# Mutating a minibinder against an HTH OST-type domain

Our target was an HTH OST-type domain-containing protein from the Bacteroidota/Chlorobiota group.

Target sequence: MEKKDMENALINAVTNCSREDGWSNLAEVGAYLRKHNVRYGKLSKFVASYAHIVETRIDNEIQPPVAYARVLGRE

Starting minibinder: QPPVFYRADDDDEIALVRITEKGGNLYAYIYLEKGDDFVLVRIAKLEGITNPKNYLPDAIIREGDYIYIIFEPKDDDDDDDDGIIIIIPIKNQ

Co-folded model of the target and the binder:
């Protein structure tokens, strides 16, 4: 899978999983990617390698921690 | 504090999963859509997670009558694929 196809797949996953606040739960993004046959090693590292198109945050105040993602430049 | 729910769909069959910590252990609460409501159908202890703060849910997937929860270690310097996969049957029996 080419890098451009991976970027588009990630954008689609984050967009389709977005909630009312504009953030997607990263575990839902991971499930979406897997359903669309996108292979990745560790999801957090995969998303971090595309920090130019998506931003992430982790809520460490709950257990287990919850990670979120959002496409950069979206309103 | 509003609880965090994970949506896990198989086609048009929707499940909601909530993961909670109690006494150092993690528990999954699985809800199925029934009419306009979600009904709790399963509570399962997530075996193999001994220190919950060190794991991130990687994916929560519904395939048929099973929920698959995949955890990855929360650690930047390990490129290993050693996650933990927990499989929960949705139905009793």
């Amino acid at each position: 899978m080419e890098k451009k196809d991976m970027e588009n797949a990630l954008i689609n996953a984050v967009t389709n999983c977005s909630r009312e606040d504009g953030w997607s739960n990263l575990a839902e993004v991971g499930a979406y990617l897997r359903k669309h046959n996108v292979r990745y090693g560790k999801l957090s590292k995969f998303v971090a390698s595309y920090a130019h198109i998506v931003e992430t945050r982790i809520d460490n105040e709950i257990q287990p921690p919850v990670a979120y993602a959002r496409v950069l430049g979206r309103e | 504090q509003p609880p965090v729910f994970y949506r896990a769909d198989d086609d048009d069959e929707i499940a909601l999963v909530r993961i909670t910590e109690k006494g150092g252990n993690l528990y999954a609460y699985i809800y199925l859509e029934k009419g306009d409501d979600f009904v709790l159908v399963r509570i399962a202890k997530l075996e193999g997670i001994t220190n919950p703060k060190n794991y991130l849910p990687d994916a929560i997937i519904r395939e048929g009558d099973y929920i698959y929860i995949i955890f990855e270690p929360k650690d930047d310097d390990d490129d290993d694929d050693d996650g933990i996969i927990i499989i929960i049957p949705i139905k009793n029996q």

Every structure here, and every gain or loss in binding, was computed rather than measured.

## Strand 6 and the target's K42 to S44

We began with I70Q and E72L. The binder's I70 rested against target R34, while its E72 lay along target K42 and hydrogen-bonded to the L43 and S44 backbone and the S44 side chain. Predicted binding was far worse than that of the starting sequence, which remained our working design. Q70 found a hydrogen bond to R34, but L72 kept only the K42 packing. Leucine has no carboxylate to accept hydrogen bonds, a likely part of the cost.

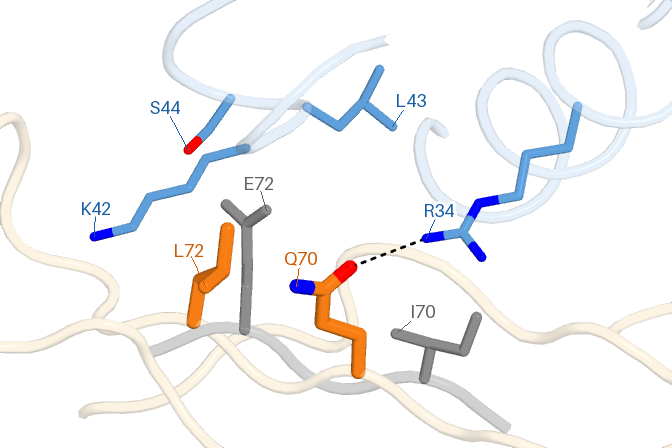
E72L and I70Q beside target R34, K42, L43 and S44, with old side chains gray, new ones orange and target residues blue. In every panel, a dashed line is a polar contact in that particular model; a bond that most other predictions lack is treated as absent in the text.

## Around the target's P64 loop

Next came two charge reversals, E21R and K74E. Binder E21 touched target Q63, and binder K74 hydrogen-bonded to target N60 and leaned on P65. The predicted affinity declined steeply. No reliable pose emerged, so we could only infer that losing lysine's hydrogen-bond donor may have contributed.

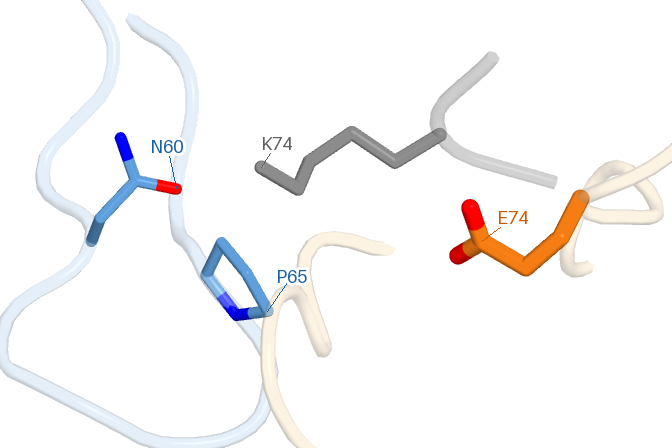
K74E near target N60 and P65, with the variant laid onto the earlier pose.

We then took E21L, L56I and A59R together. Besides E21's contact with target Q63, these involved L56, against target I58 and P65, and A59, against target G30 and A31. This variant was predicted to bind much less tightly. Its placement was uncertain, though arginine plausibly needed more room than the target's helix offered.

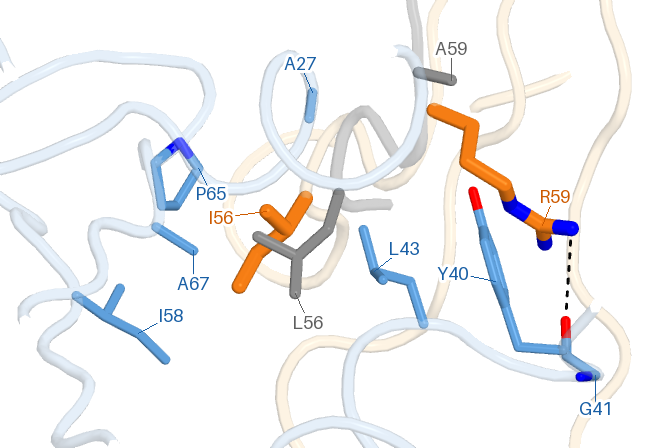
A59R and L56I with target A27, Y40, G41, L43, I58, P65 and A67.

L26Q and D79N altered a binder leucine that sat on target P64 and an aspartate that formed a salt bridge with target K45. In the model, the pair appeared to impair binding. Q26 only grazed the target's Q63 and P64, and N79 its K42 and K45. A nonpolar contact and a charge pair had both faded, and either could explain the loss.

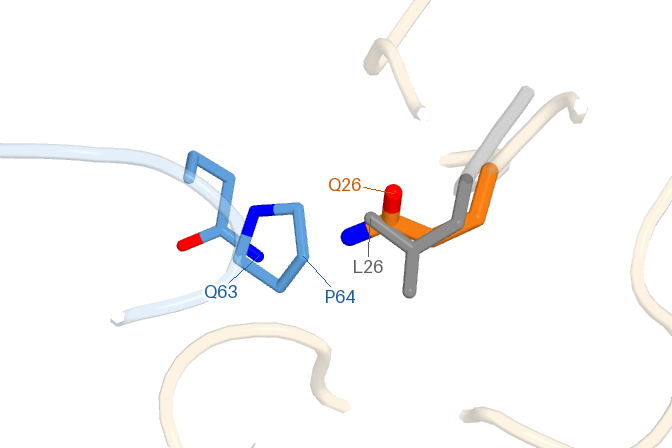
L26Q beside target Q63 and P64.

## Strand 5 and the target's helices

Consider D9E with A59T. The backbone of binder D9 hydrogen-bonded to target K35, and A59 nestled against target G30 and A31. Computed binding was far worse than the working design's. T59 kept those neighbors, but E9 lost the hydrogen bond, and binder I70 left target R34. Perhaps the branched threonine nudged the binder off the helix, though D9E could also have been responsible.

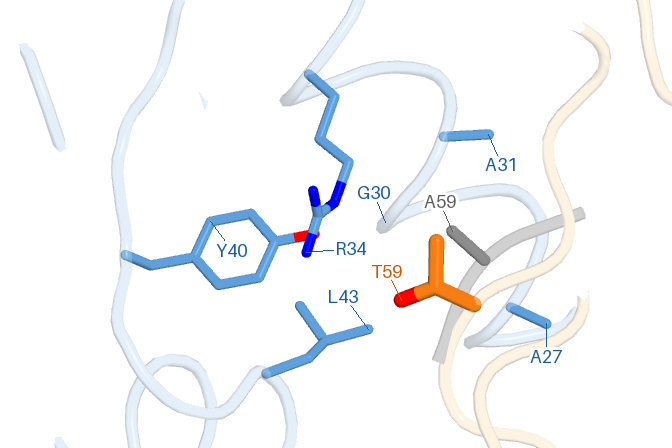
A59T among target A27, G30, A31, R34, Y40 and L43.

In T20D with D58I, the binder's T20 had merely brushed target Q63, whereas its D58 hydrogen-bonded to target Y40 and packed against L43. The expected affinity fell sharply, and the model found no convincing arrangement. Isoleucine could not have supplied that hydrogen bond, making it the likelier suspect.

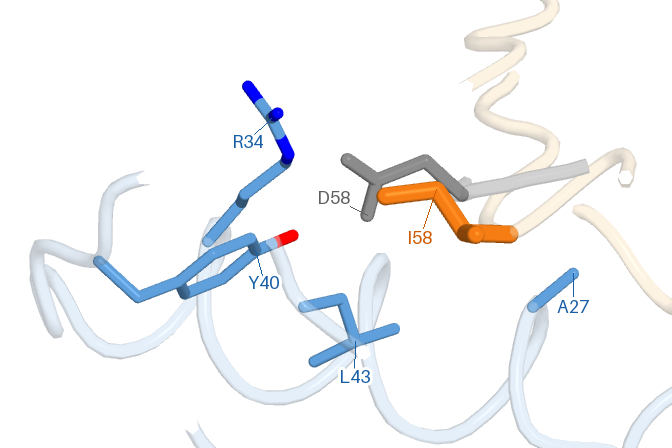
D58I near target A27, R34, Y40 and L43, overlaid on the earlier pose.

I60S and D81S changed two marginal contacts, binder I60 with target A27 and A31, and binder D81 with target K42. The variant was predicted to bind far less tightly and had no dependable pose. Such faint contacts did not explain this, although serine may have weakened the binder's own packing.

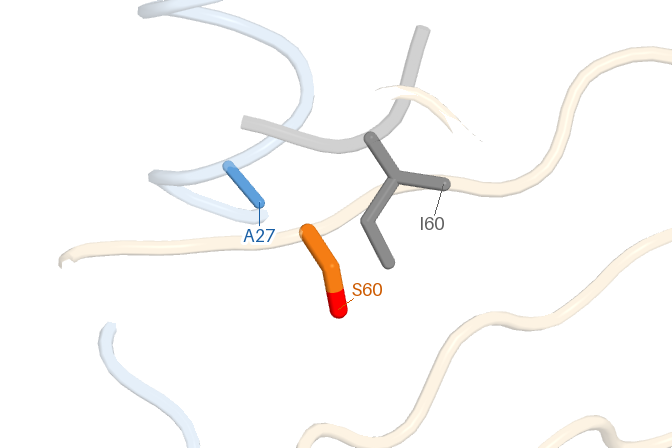
I60S near target A27.

D58N, I60V and E63D were chemically conservative. Binder D58 engaged target Y40 and L43, I60 skimmed target A27 and A31, and E63 had no consistent partner. Together they appeared to impair modelled binding severely, leaving the pose unresolved. Asparagine has nearly aspartate's shape, so charge may have mattered at 58, but the other mutations clouded that reading.

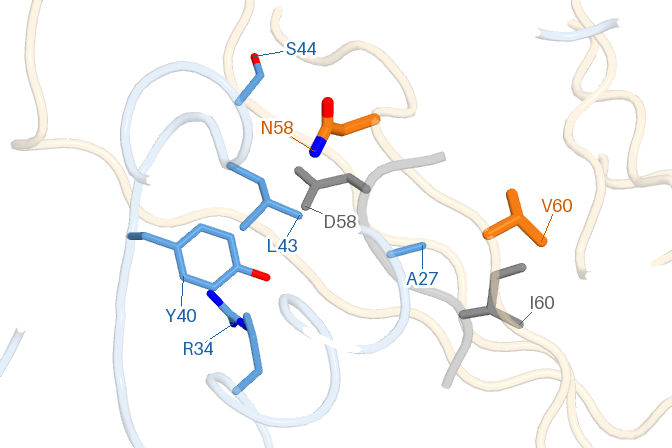
D58N and I60V with target A27, R34, Y40, L43 and S44.

Then we had K53N, D58E and D80T. Binder K53 grazed target Q63 and P65, D80 had no regular contact, and D58 held target Y40 and L43. Predicted binding was much worse, without a trustworthy pose. Glutamate kept the charge but reached farther, so the three substitutions at 58 suggested, without isolating it, a need for both aspartate's charge and its length.

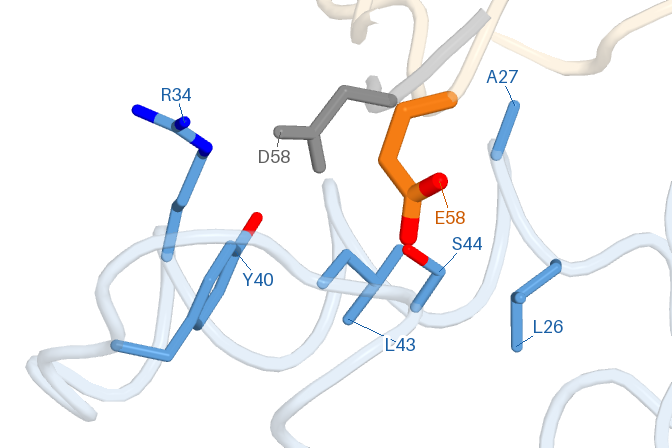
D58E near target L26, A27, R34, Y40, L43 and S44, laid onto the earlier pose.

Another variant combined I61L, E72A and D75Y. Binder I61 lay against target A31 and R34, E72 gripped the target's K42 to S44 stretch, and D75 just reached K42. The computed affinity dropped heavily, and the binder could not be placed with confidence. Alanine, like leucine earlier, lacked E72's hydrogen-bonding group, which was one plausible cause.

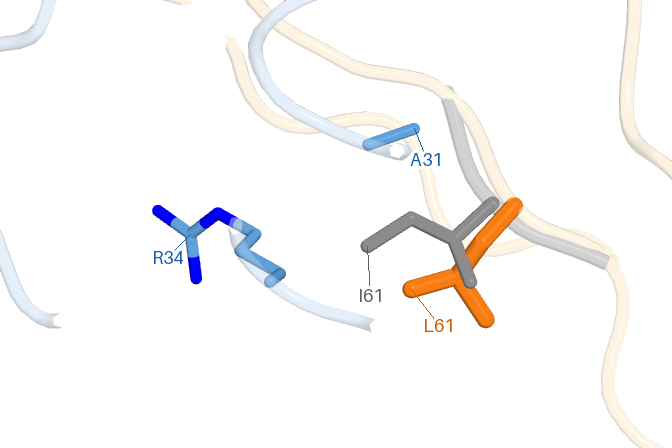
I61L beside target A31 and R34, overlaid on the earlier pose.

## The N-terminus, the acidic loop and nearby strands

Q1R and G83L changed two binder loop residues with no lasting target contact. This variant was predicted to bind more tightly, and it became the working design. R1 formed a salt bridge with target D59 and packed against I62, while L83 only brushed target R34, G41 and K42. Arginine's charged tip and long stem suited that acidic and nonpolar patch, making it the more likely contributor.

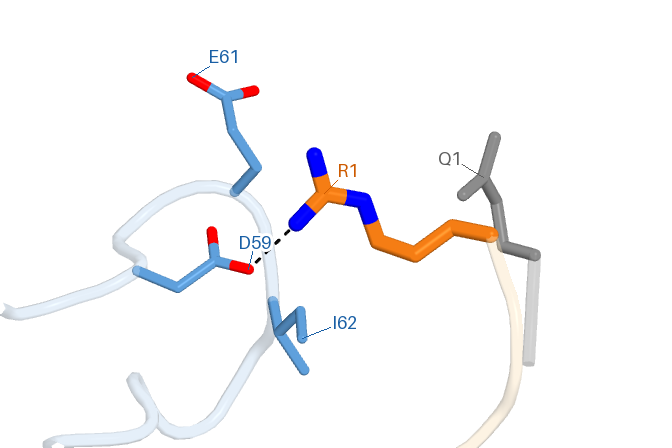
Q1R with target D59, E61 and I62.

On that background came P57V, replacing a binder proline that touched target P64, and L83F, enlarging that loosely placed leucine. The pair appeared to leave predicted binding about the same, and we did not keep it. V57 reached target A27 and F83 met target K42, but binder D58 lost a hydrogen bond to the target's L43 backbone, and A59 left target G30. Gains and losses may have cancelled.

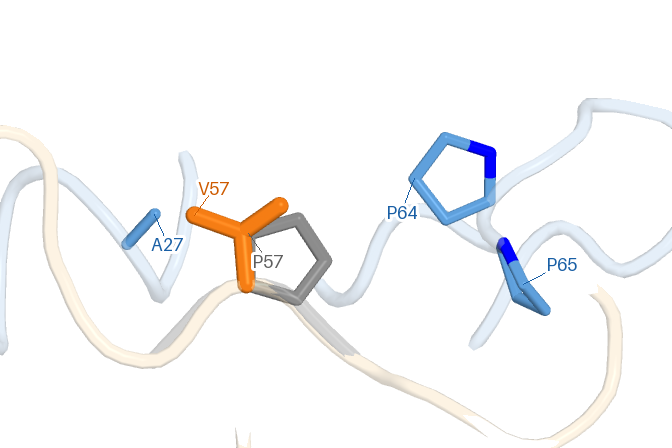
P57V among target A27, P64 and P65.

L26A and A59P altered the binder's contacts with target P64 and with target G30 and A31, respectively. Modelled binding was far worse than the working design's. The pose shifted, with A26 losing contact and P59 moving to target A27, and binder D58 lost its bond to the target's L43 backbone. Alanine was probably too short to reach P64, and proline, lacking a backbone NH, may have distorted the strand.

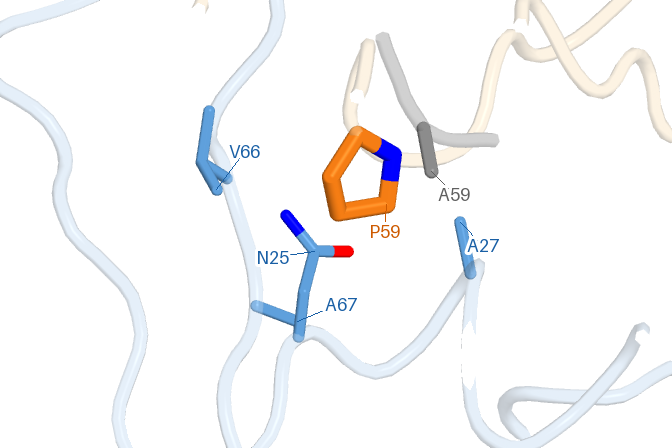
A59P near target N25, A27, V66 and A67, with the old binder laid onto the new pose.

E21R, L26F and A59Q put larger side chains where the binder met target Q63, P64, and the G30 and A31 pair, respectively. The predicted affinity declined greatly, and no credible pose was found. Crowding was a reasonable guess, since every replacement at 59 had been bulkier than alanine, though none came alone.

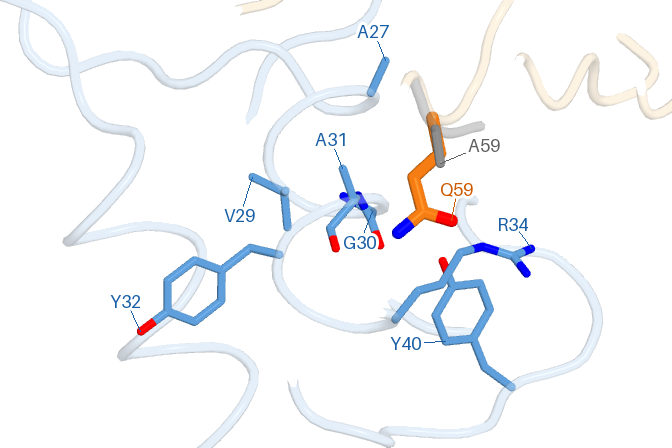
A59Q with target A27, V29, G30, A31, Y32, R34 and Y40, overlaid on the earlier pose.

P57V returned, now with D80P. Binder P57 still rested on target P64, and D80 had no steady partner. This variant was expected to bind more tightly and became the working design. V57 met target A27, P80 settled on target G41, and binder D75 gained a salt bridge to target K42 and a backbone hydrogen bond to K45. Proline may have organized the acidic loop, although we never saw either mutation alone.

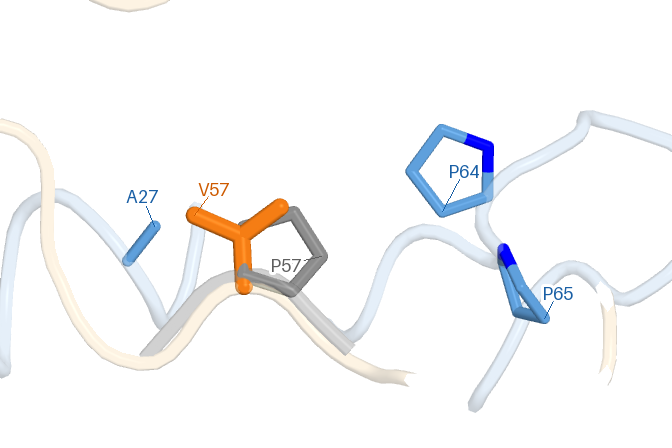
P57V beside target A27, P64 and P65.

We continued with I60V, Y68I and D75G. Binder I60 skimmed target A27 and A31, Y68 had no stable contact, and D75 held those new links to target K42 and K45. The mutations appeared to enhance computed binding, so all three joined the working design. V60 and I68 added no contacts, and G75 gave up the salt bridge but kept the backbone bond. Binder P73 regained a backbone bond to target K42, perhaps helped by glycine's flexibility, but the contacts did not fully explain the gain.

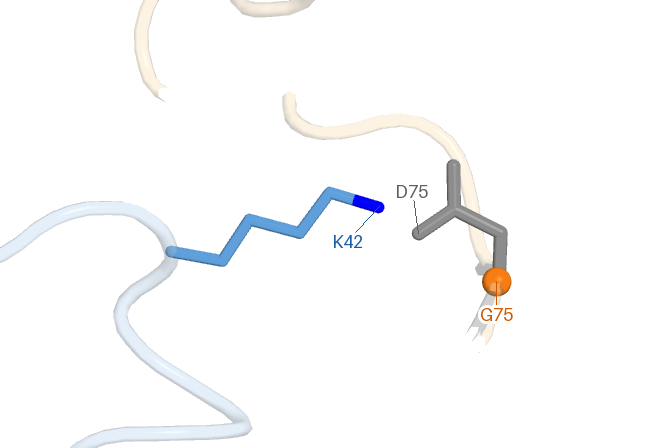
D75G near target K42.

Now take V4W, R7Y and E72A. Binder V4 packed against target V66, R7's backbone bonded to target E28, and E72 held the target's K42 to S44 stretch. Predicted binding was far worse, so the working design stood. W4 moved to target I62 and Y7 kept its backbone bond. A72 retained only the K42 packing, and binder G75 lost its bond to target K45. Once more, the missing carboxylate was a likely cause.

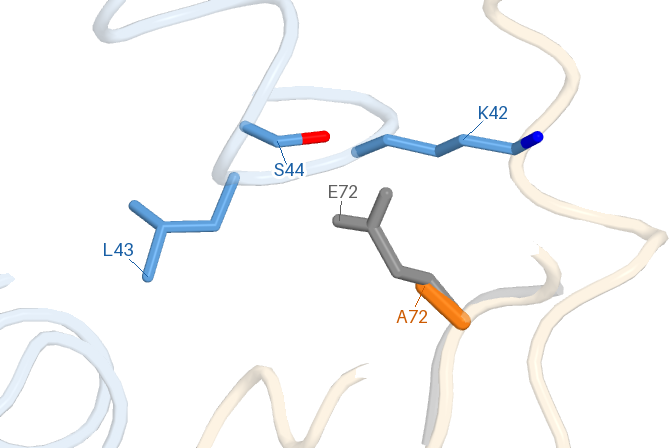
E72A beside target K42, L43 and S44.

## The whole interface

The best design carried Q1R, P57V, I60V, Y68I, D75G, D80P and G83L. It was predicted to bind far better than the start, with a confidently modelled interface.

Final sequence: RPPVFYRADDDDEIALVRITEKGGNLYAYIYLEKGDDFVLVRIAKLEGITNPKNYLVDAVIREGDYIIIIFEPKGDDDDPDDLIIIIIPIKNQ

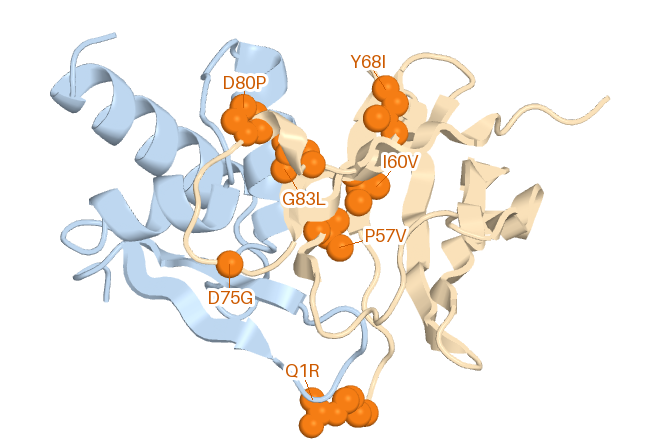
The final complex, with the target pale blue, the binder pale orange and side chains differing from the start as orange spheres.

So what did this target want? Mutations always came in groups, so each preference remained an inference. The predictions favored short, acidic D58 on the binder against target L43, and E72 hydrogen-bonding to target L43 and S44. They favored tiny A59 against the helix at target A31, and medium nonpolar side chains at binder positions 26, 56 and 57 around target P64 and P65. The binder's I61 and I70 packed on the helix, its K74 bonded to target N60, and its backbone at 5, 7 and 9 bonded to target R19, E28 and K35.

The predicted gains came largely from the edges, in designs with arginine at binder position 1 facing target D59, and with P80 and G75 in an acidic loop beside target K42 and K45. The predictions favored tuning those edges while avoiding extra bulk at 59, replacements for L26, and any change to the carboxylates at 58 and 72.